Nanobody design against a DUF3471 domain-containing protein

The target is a DUF3471 domain-containing protein from Bacteroidota, and the sequence shown may be just one domain of it.

Target sequence: MQKYAGMYDLGGTPIKIFIKENKTLFAFVPGQPEYELVPVEKDKFSIKVLNGYSLKFEVNADGKVSEVMFVQPNGNFKAKKN

Starting nanobody (VHH): EVQLVESGGGLVQPGGSLRLSCAASGSTSSTYLMAWYRQAPGKGRELVAGIQRSGITNYADSVKGRFTISRDNAKNTLYLQMNSLRPEDTAVYYCAFMKPSPRNPLGIWYWGQGTLVTVSS

Here is the predicted structure of the unmutated complex.
Amino acid sequence: MQKYAGMYDLGGTPIKIFIKENKTLFAFVPGQPEYELVPVEKDKFSIKVLNGYSLKFEVNADGKVSEVMFVQPNGNFKAKKN
Amino acid sequence: EVQLVESGGGLVQPGGSLRLSCAASGSTSSTYLMAWYRQAPGKGRELVAGIQRSGITNYADSVKGRFTISRDNAKNTLYLQMNSLRPEDTAVYYCAFMKPSPRNPLGIWYWGQGTLVTVSS
Repeated sequence: MQKYAGMYDLGGTPIKIFIKENKTLFAFVPGQPEYELVPVEKDKFSIKVLNGYSLKFEVNADGKVSEVMFVQPNGNFKAKKN
Repeated sequence: EVQLVESGGGLVQPGGSLRLSCAASGSTSSTYLMAWYRQAPGKGRELVAGIQRSGITNYADSVKGRFTISRDNAKNTLYLQMNSLRPEDTAVYYCAFMKPSPRNPLGIWYWGQGTLVTVSS
């Protein structure tokens, strides 16, 4: 859970993945509301309000997260962890 | 652009009901999600309920079973039926529409001005 939290960068756009009370992950993209993330499988989360939208985290051999991919109906968007 | 105007807020006793409406105008044909958010004093804005263009709905756990989101696409109107209201539901309720963005993850969001709901004895 904590390994996913942090700041990510998509072409200069900062994206924050953070943990709220009760161990729930959220995503924040500037100008948008906070998005609650729901675990669906290892390293993969769905977005509670947006069916068909998910985040897939890339984990290195050392167990650290290197990037997140937004998987959504209009394409994929990759952000690298800072 | 999308313009959203909420109505239907007011003062109601615990256990009561209210129905919120959101009239939308402008470029609404590409809307992916229509949703209600709320903001209580001293708190951040939180999701209450959403309905996608496909008809799939989602609810915050705190309102599930008590609130019902619905829409009338012909009238470009979004509704929230709120039953069994509790003092904790007191907040400004905002209508929101989201369109997908080809350049950014997730989407572009449009917001109404908000309508106040007060649940109090």

The target's site combines strand residues Leu10, Tyr35, Ile47, Tyr53, Phe70, Gln72 and Phe77 with loop residues Val29, Gln32, Pro33, Lys48 to Asn51, and Asn74. Numbering is sequential along each chain, with no antibody scheme applied.

All structures and binding effects here are computed, not measured. Each round makes a change to the working design, the best binder so far, and compares the two.

Round 1. Binder Tyr59, in CDR2, only grazes target Lys48. How would Tyr59Trp change the binder's engagement with the target? Result: It leaves predicted engagement essentially unchanged, and Tyr59 stays. Tryptophan also just brushes Lys48, so the position probably lies too far out for a larger ring to matter.

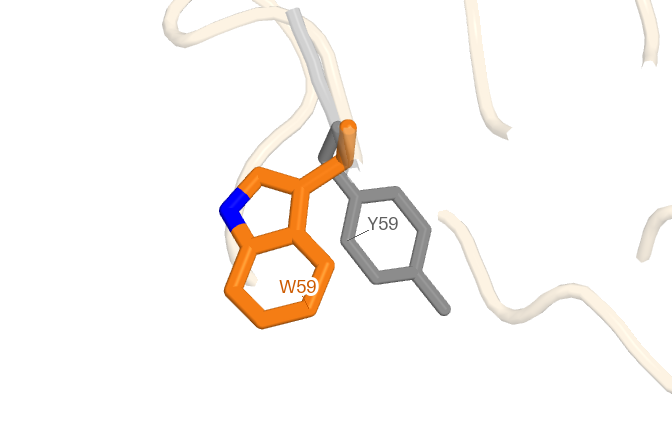
Tyr59Trp, with no target residue near enough to draw; in the close-ups the old side chain is gray, the new one orange and target residues blue. Here and below, any dashes link polar atoms that lie close in one sampled model; some don't hold up in repeat predictions, and the text doesn't count them.

Round 2. Binder Leu106, in CDR3, nestles among target Tyr35, Ile47, Tyr53 and Phe70, and its backbone hydrogen-bonds to target Gln72. Is Leu106Val bad news for binding? Result: No, it is predicted to be good news, and Val106 joins the working design. Valine keeps the aromatic neighbors and the backbone bond but draws back from Ile47, while binder Trp109 loses its hydrogen bond to target Gln32. These losses do not explain the gain, though a shorter hydrophobic side chain may sit more comfortably between the rings.

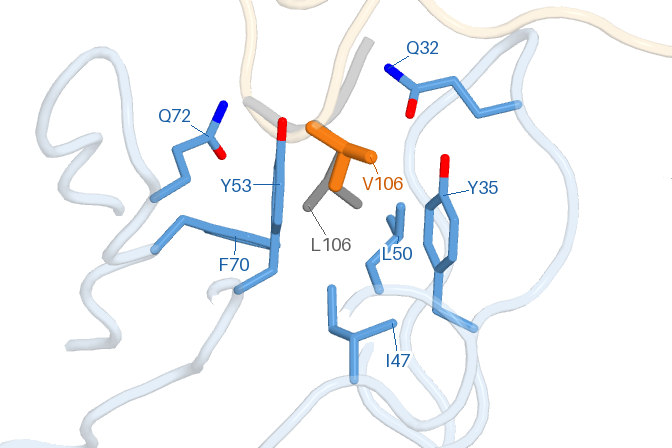
Leu106Val with target Tyr35, Ile47, Tyr53, Phe70 and Gln72.

Round 3. Binder Pro105, in CDR3, rests against target Leu10, Val29, Phe70 and Phe77, with a backbone hydrogen bond to target Gln32. Does the Pro105Phe variant still hold onto the target as well as before? Result: No, its predicted hold is far weaker, so Pro105 stays. Phenylalanine keeps Val29, Phe70 and the backbone bond, but leaves Leu10 and Phe77 for target Ile15, Ala27, Tyr35 and Ile47. Binder Val106 trades target Phe70 for Leu50. The large ring probably displaces its neighbor, and the loop also loses proline's rigidity.

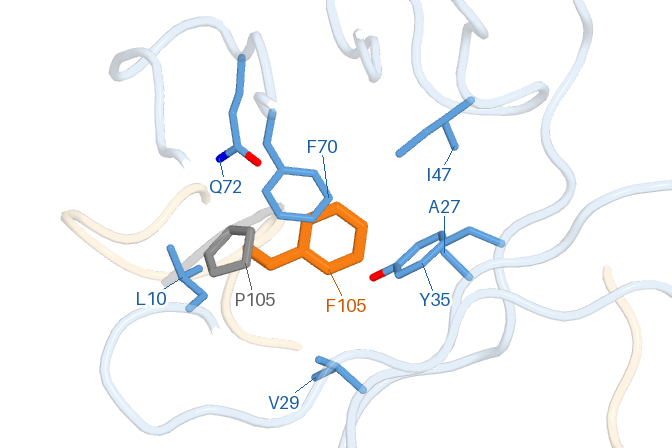
Pro105Phe with target Leu10, Ala27, Val29, Tyr35, Ile47 and Phe70.

Round 4. Binder Gln52, in CDR2, lies against target Leu50 and Asn51 and hydrogen-bonds to the Asn51 backbone. What is the binding outcome of Gln52Glu? Result: No meaningful shift is predicted, and Gln52 remains. Glutamate gives up Leu50 but keeps both the contact and the bond with Asn51. Its nearly identical shape seems to let it stand in despite the charge.

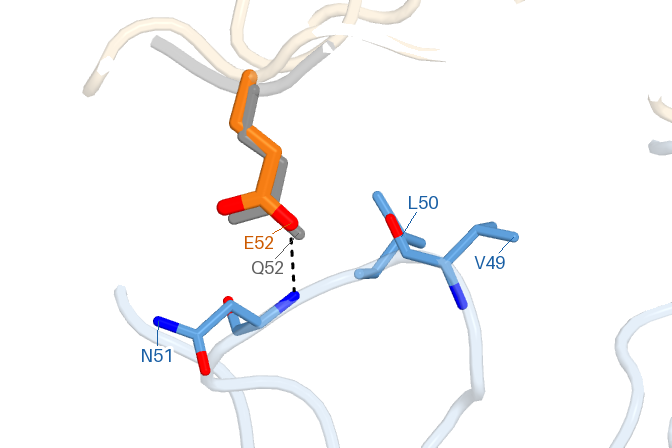
Gln52Glu with target Val49, Leu50 and Asn51.

Round 5. Binder Pro100, in CDR3, makes only glancing contact with target Tyr53 and Asn74. How would Pro100Glu alter engagement? Result: Modelled engagement stays about level, and the change is set aside. Glutamate skims the same residues and target Pro73, while binder Val106 touches target Ile47. The new charge finds no partner, which suggests a tolerant position at the rim.

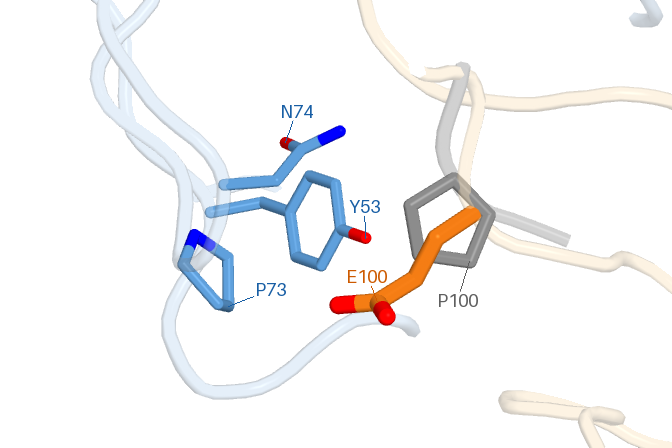
Pro100Glu with target Tyr53, Pro73 and Asn74.

Round 6. Binder Pro102, in CDR3, lightly brushes target Asn74 and Phe77. Is Pro102Asn bad news for binding? Result: No, the prediction is neither good nor bad, and Pro102 stays. Asparagine forms a hydrogen bond to Asn74. At the edge of an interface, such a bond may be worth little more than the bonds to water it replaces.

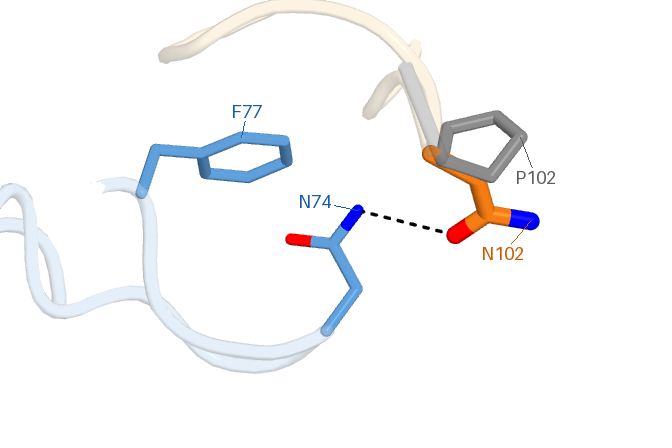
Pro102Asn with target Asn74 and Phe77.

Round 7. Binder Gly107, in CDR3, hydrogen-bonds through its backbone to target Gln32. Does the Gly107Ala variant hold on as well as before? Result: No, it is predicted to hold on less well, and glycine is retained. The bond to Gln32 survives, so the contacts do not account for the drop. The loop may need the backbone angles or the close approach that glycine allows.

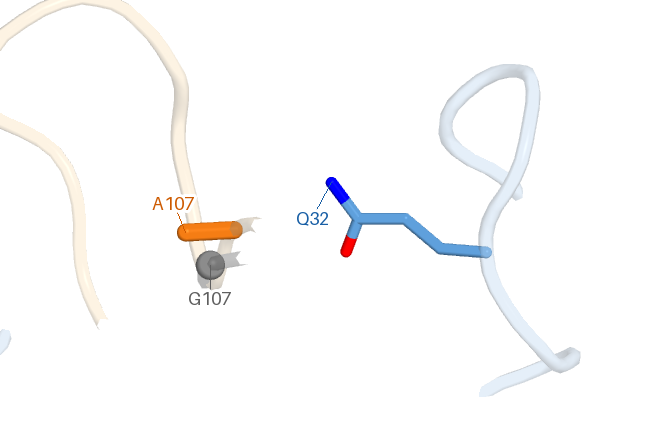
Gly107Ala with target Gln32.

Round 8. Binder Gly107 again starts with its backbone bond to target Gln32. What is the binding outcome of Gly107Gln? Result: A large predicted reduction, so Gly107 stays. Glutamine leans on target Tyr53 and the Gln32 bond disappears. Binder Pro105 loses target Val29, and binder Val106 loses target Tyr53 and Phe70. A new salt bridge from binder Asp61 to target Lys48 does not compensate. Together with alanine, this suggests there is little room for a side chain, and that a longer one unseats the loop.

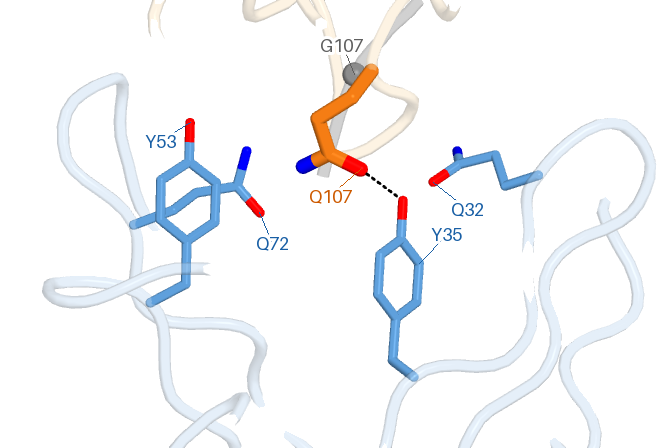
Gly107Gln with target Gln32, Tyr35, Tyr53 and Gln72.

Round 9. Binder Leu33, in CDR1, sits against target Val49 and Leu50. How would Leu33Trp affect engagement? Result: It weakens computed engagement, and Leu33 is kept. Tryptophan meets the same residues, but binder Tyr32 loses contact with target Pro73. Leucine already suits this aliphatic patch, and the extra bulk may nudge CDR1 aside without reaching anything new.

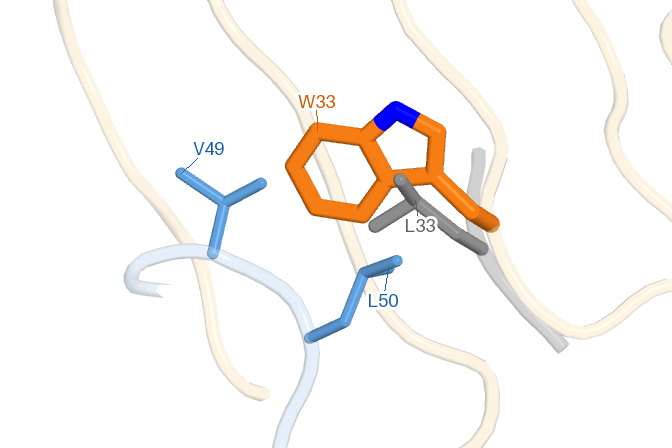
Leu33Trp with target Val49 and Leu50.

Round 10. Binder Tyr32, in CDR1, contacts target Leu50, Tyr53 and Pro73 and hydrogen-bonds to the backbone of target Asn51. Is Tyr32Val bad news for binding? Result: No, it is good news in the prediction, and Val32 is carried forward. Valine retains only Tyr53, while binder Gln52 gains a hydrogen bond to the backbone of target Val49. Removing the ring may let the target's loop settle closer to CDR2, although the contacts alone do not establish this.

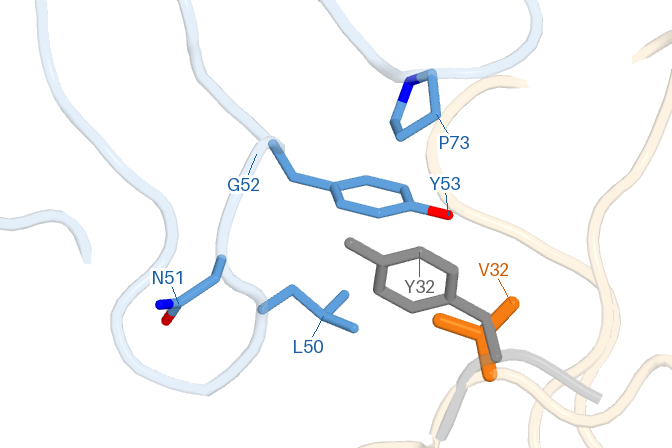
Tyr32Val with target Leu50, Asn51, Tyr53 and Pro73.

Round 11. Binder Val106 now sits against target Tyr35, Ile47 and Phe70, its backbone bonded to target Gln72. Does the Val106Asn variant hold on as well as before? Result: No, its modelled hold is much poorer, and Val106 stays. Asparagine keeps Tyr35 and the backbone bond, touches target Leu50, and hydrogen-bonds to target Gln32 and Tyr35. However, it leaves Ile47 and Phe70, and binder Gln52 loses its bond to target Val49. The new polar bonds probably cannot repay the cost of burying an amide in a hydrophobic pocket.

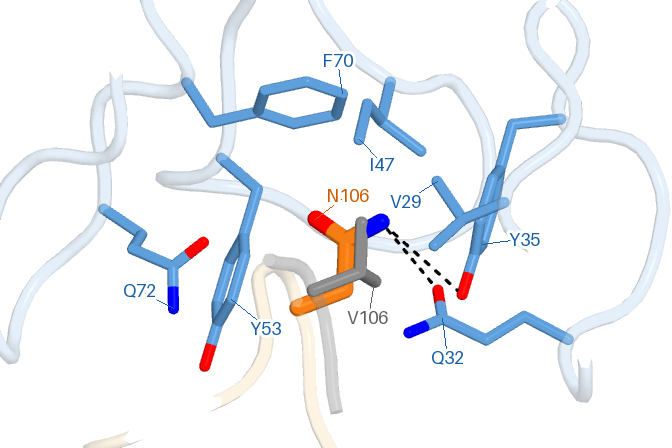
Val106Asn with target Gln32, Tyr35, Ile47, Tyr53, Phe70 and Gln72.

Round 12. Binder Gln52 now lies against target Leu50 and Asn51, hydrogen-bonding to the Asn51 side chain and to the backbones of target Val49 and Asn51. What is the binding outcome of Gln52Tyr? Result: A steep predicted reduction, and Gln52 is retained. The variant cannot be placed reliably on the target, so its contacts are unknown. Since glutamate was tolerated earlier, this spot plausibly needs a slim polar side chain and cannot fit a rigid ring.

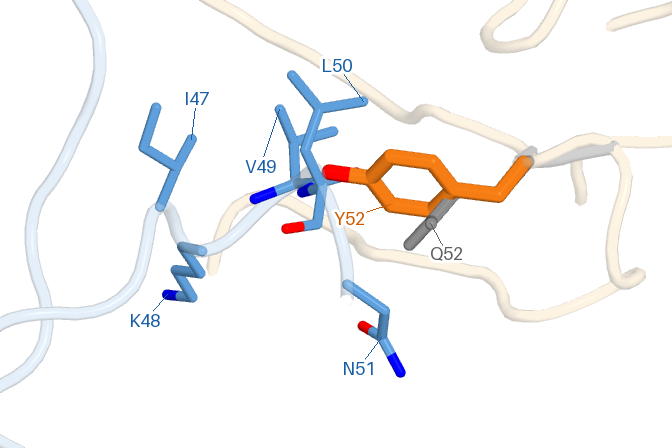
Gln52Tyr, overlaid on the working design's pose, with target Ile47, Lys48, Val49, Leu50 and Asn51.

Round 13. Binder Pro102 still only skims target Asn74 and Phe77. How would Pro102Val change engagement? Result: It leaves predicted engagement much as it was, and proline remains. Valine just grazes Phe77, and binder Gln52 loses its bond to target Val49. With proline, asparagine and valine all faring alike, this side chain appears to contribute little.

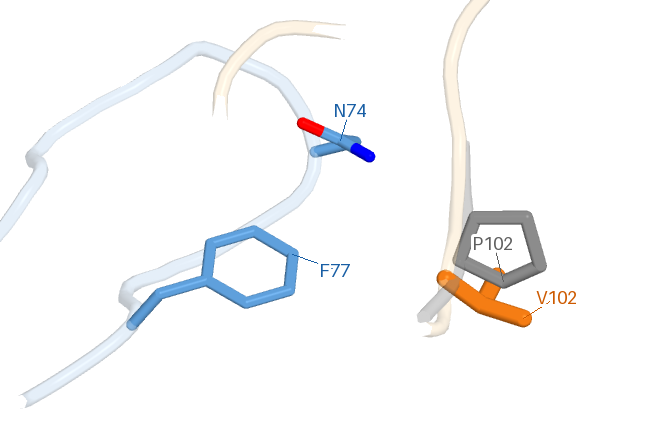
Pro102Val with target Asn74 and Phe77.

Round 14. Binder Ile56, in CDR2, has only faint contact with target Asn51. Is Ile56Phe bad news for binding? Result: No, it is predicted to be neither good nor bad, so Ile56 stays. The ring lies more fully against Asn51, but covering a polar loop residue probably earns little. Binder Gln52 again loses its bond to target Val49 with no net penalty, which suggests that this bond is not decisive by itself.

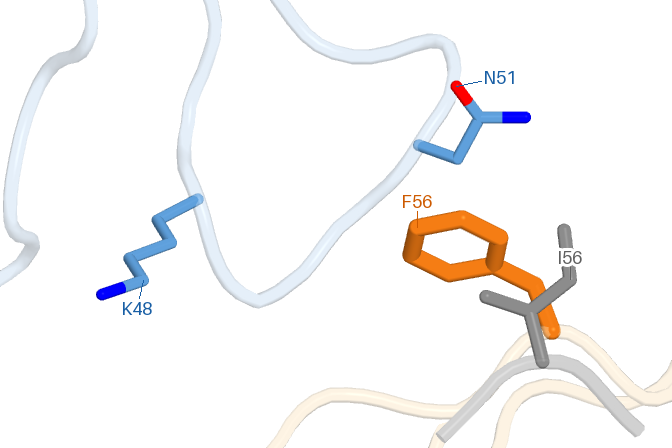
Ile56Phe with target Lys48 and Asn51.

Round 15. Binder Asn104, in CDR3, sits at the fringe of target Gln32, Gln72 and Phe77. Does the Asn104Thr variant hold on as well as before? Result: Yes, and it is predicted to hold even better, so Thr104 enters the working design. Threonine hydrogen-bonds to Gln32. Binder Gln52 gains contact with target Val49, while binder Asn58 loses a bond to the backbone of target Lys48. The short, branched side chain may help by securing Gln32, which the neighboring CDR3 backbone also binds.

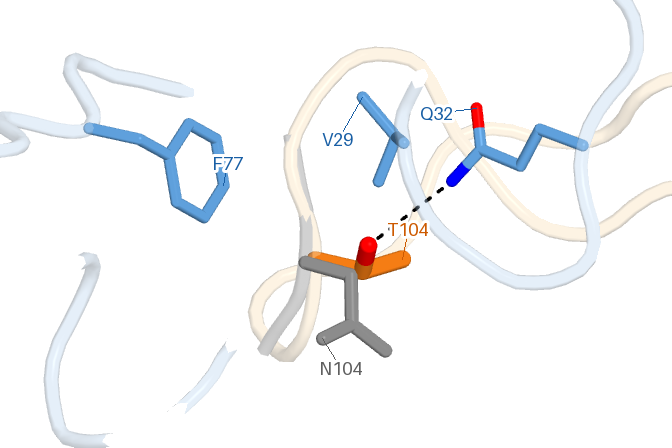
Asn104Thr with target Val29, Gln32 and Phe77.

Round 16. Binder Ile56 remains in marginal contact with target Asn51. What is the binding outcome of Ile56Leu? Result: No meaningful shift is computed, and Ile56 is kept. Leucine likewise only brushes Asn51. As with phenylalanine, reshaping a hydrophobic group here seems to matter little.

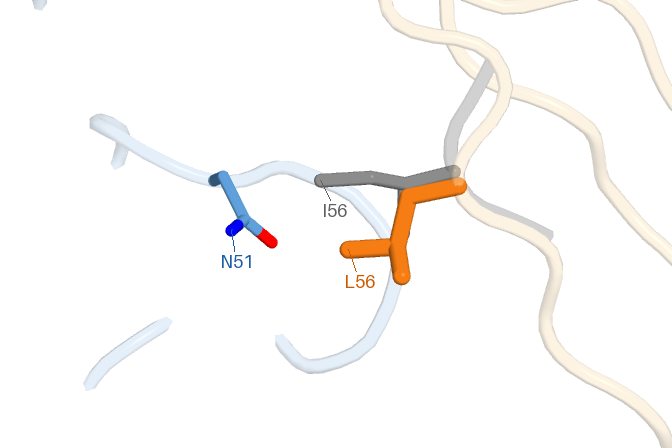
Ile56Leu with target Asn51.

The best design overall is Tyr32Val/Asn104Thr/Leu106Val. It is predicted to bind far better than the starting nanobody, and its interface is modelled with confidence.

Final sequence: EVQLVESGGGLVQPGGSLRLSCAASGSTSSTVLMAWYRQAPGKGRELVAGIQRSGITNYADSVKGRFTISRDNAKNTLYLQMNSLRPEDTAVYYCAFMKPSPRTPVGIWYWGQGTLVTVSS

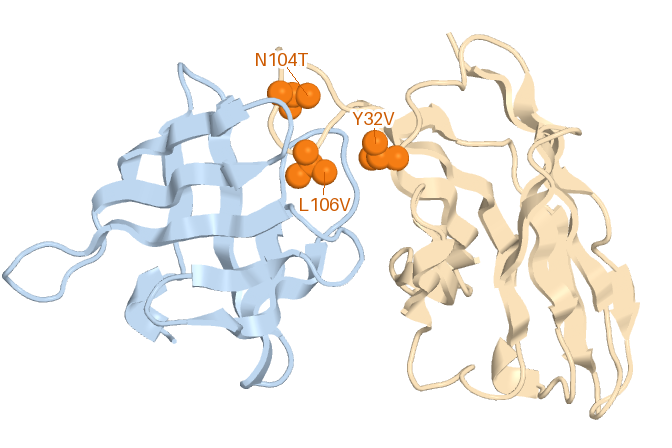
The whole final complex, with the target pale blue, the binder pale orange and the side chains that differ from the start as orange spheres.

The predictions favor a compact CDR3 seated in the target's hydrophobic pocket. Binder position 105 suits proline, against target Leu10, Val29, Phe70 and Phe77. Position 106 suits a small hydrophobic side chain such as valine, among target Tyr35, Tyr53 and Phe70, and position 107 is best left as glycine. The backbone of this stretch bonds to target Gln32 and Gln72, and threonine at 104 adds a side-chain bond to Gln32.

Along the target's loop from Val49 to Asn51, the predictions favor leucine at binder position 33 and a slim polar residue such as glutamine at 52, with valine preferred to tyrosine nearby at 32. Binder Tyr37, Trp109 and Trp111 cover target Pro33, binder Leu47, Asn58 and Met98 meet target Val49 or Leu50, and the backbone of binder Ser101 bonds to target Asn74, though none of these positions is varied. Binder positions 56, 59, 100 and 102 appear indifferent to the substitutions tried.

The changes to avoid, by these predictions, are large rings at binder positions 33, 52 and 105, a polar amide at 106 and an added side chain at 107, even when they bring new contacts.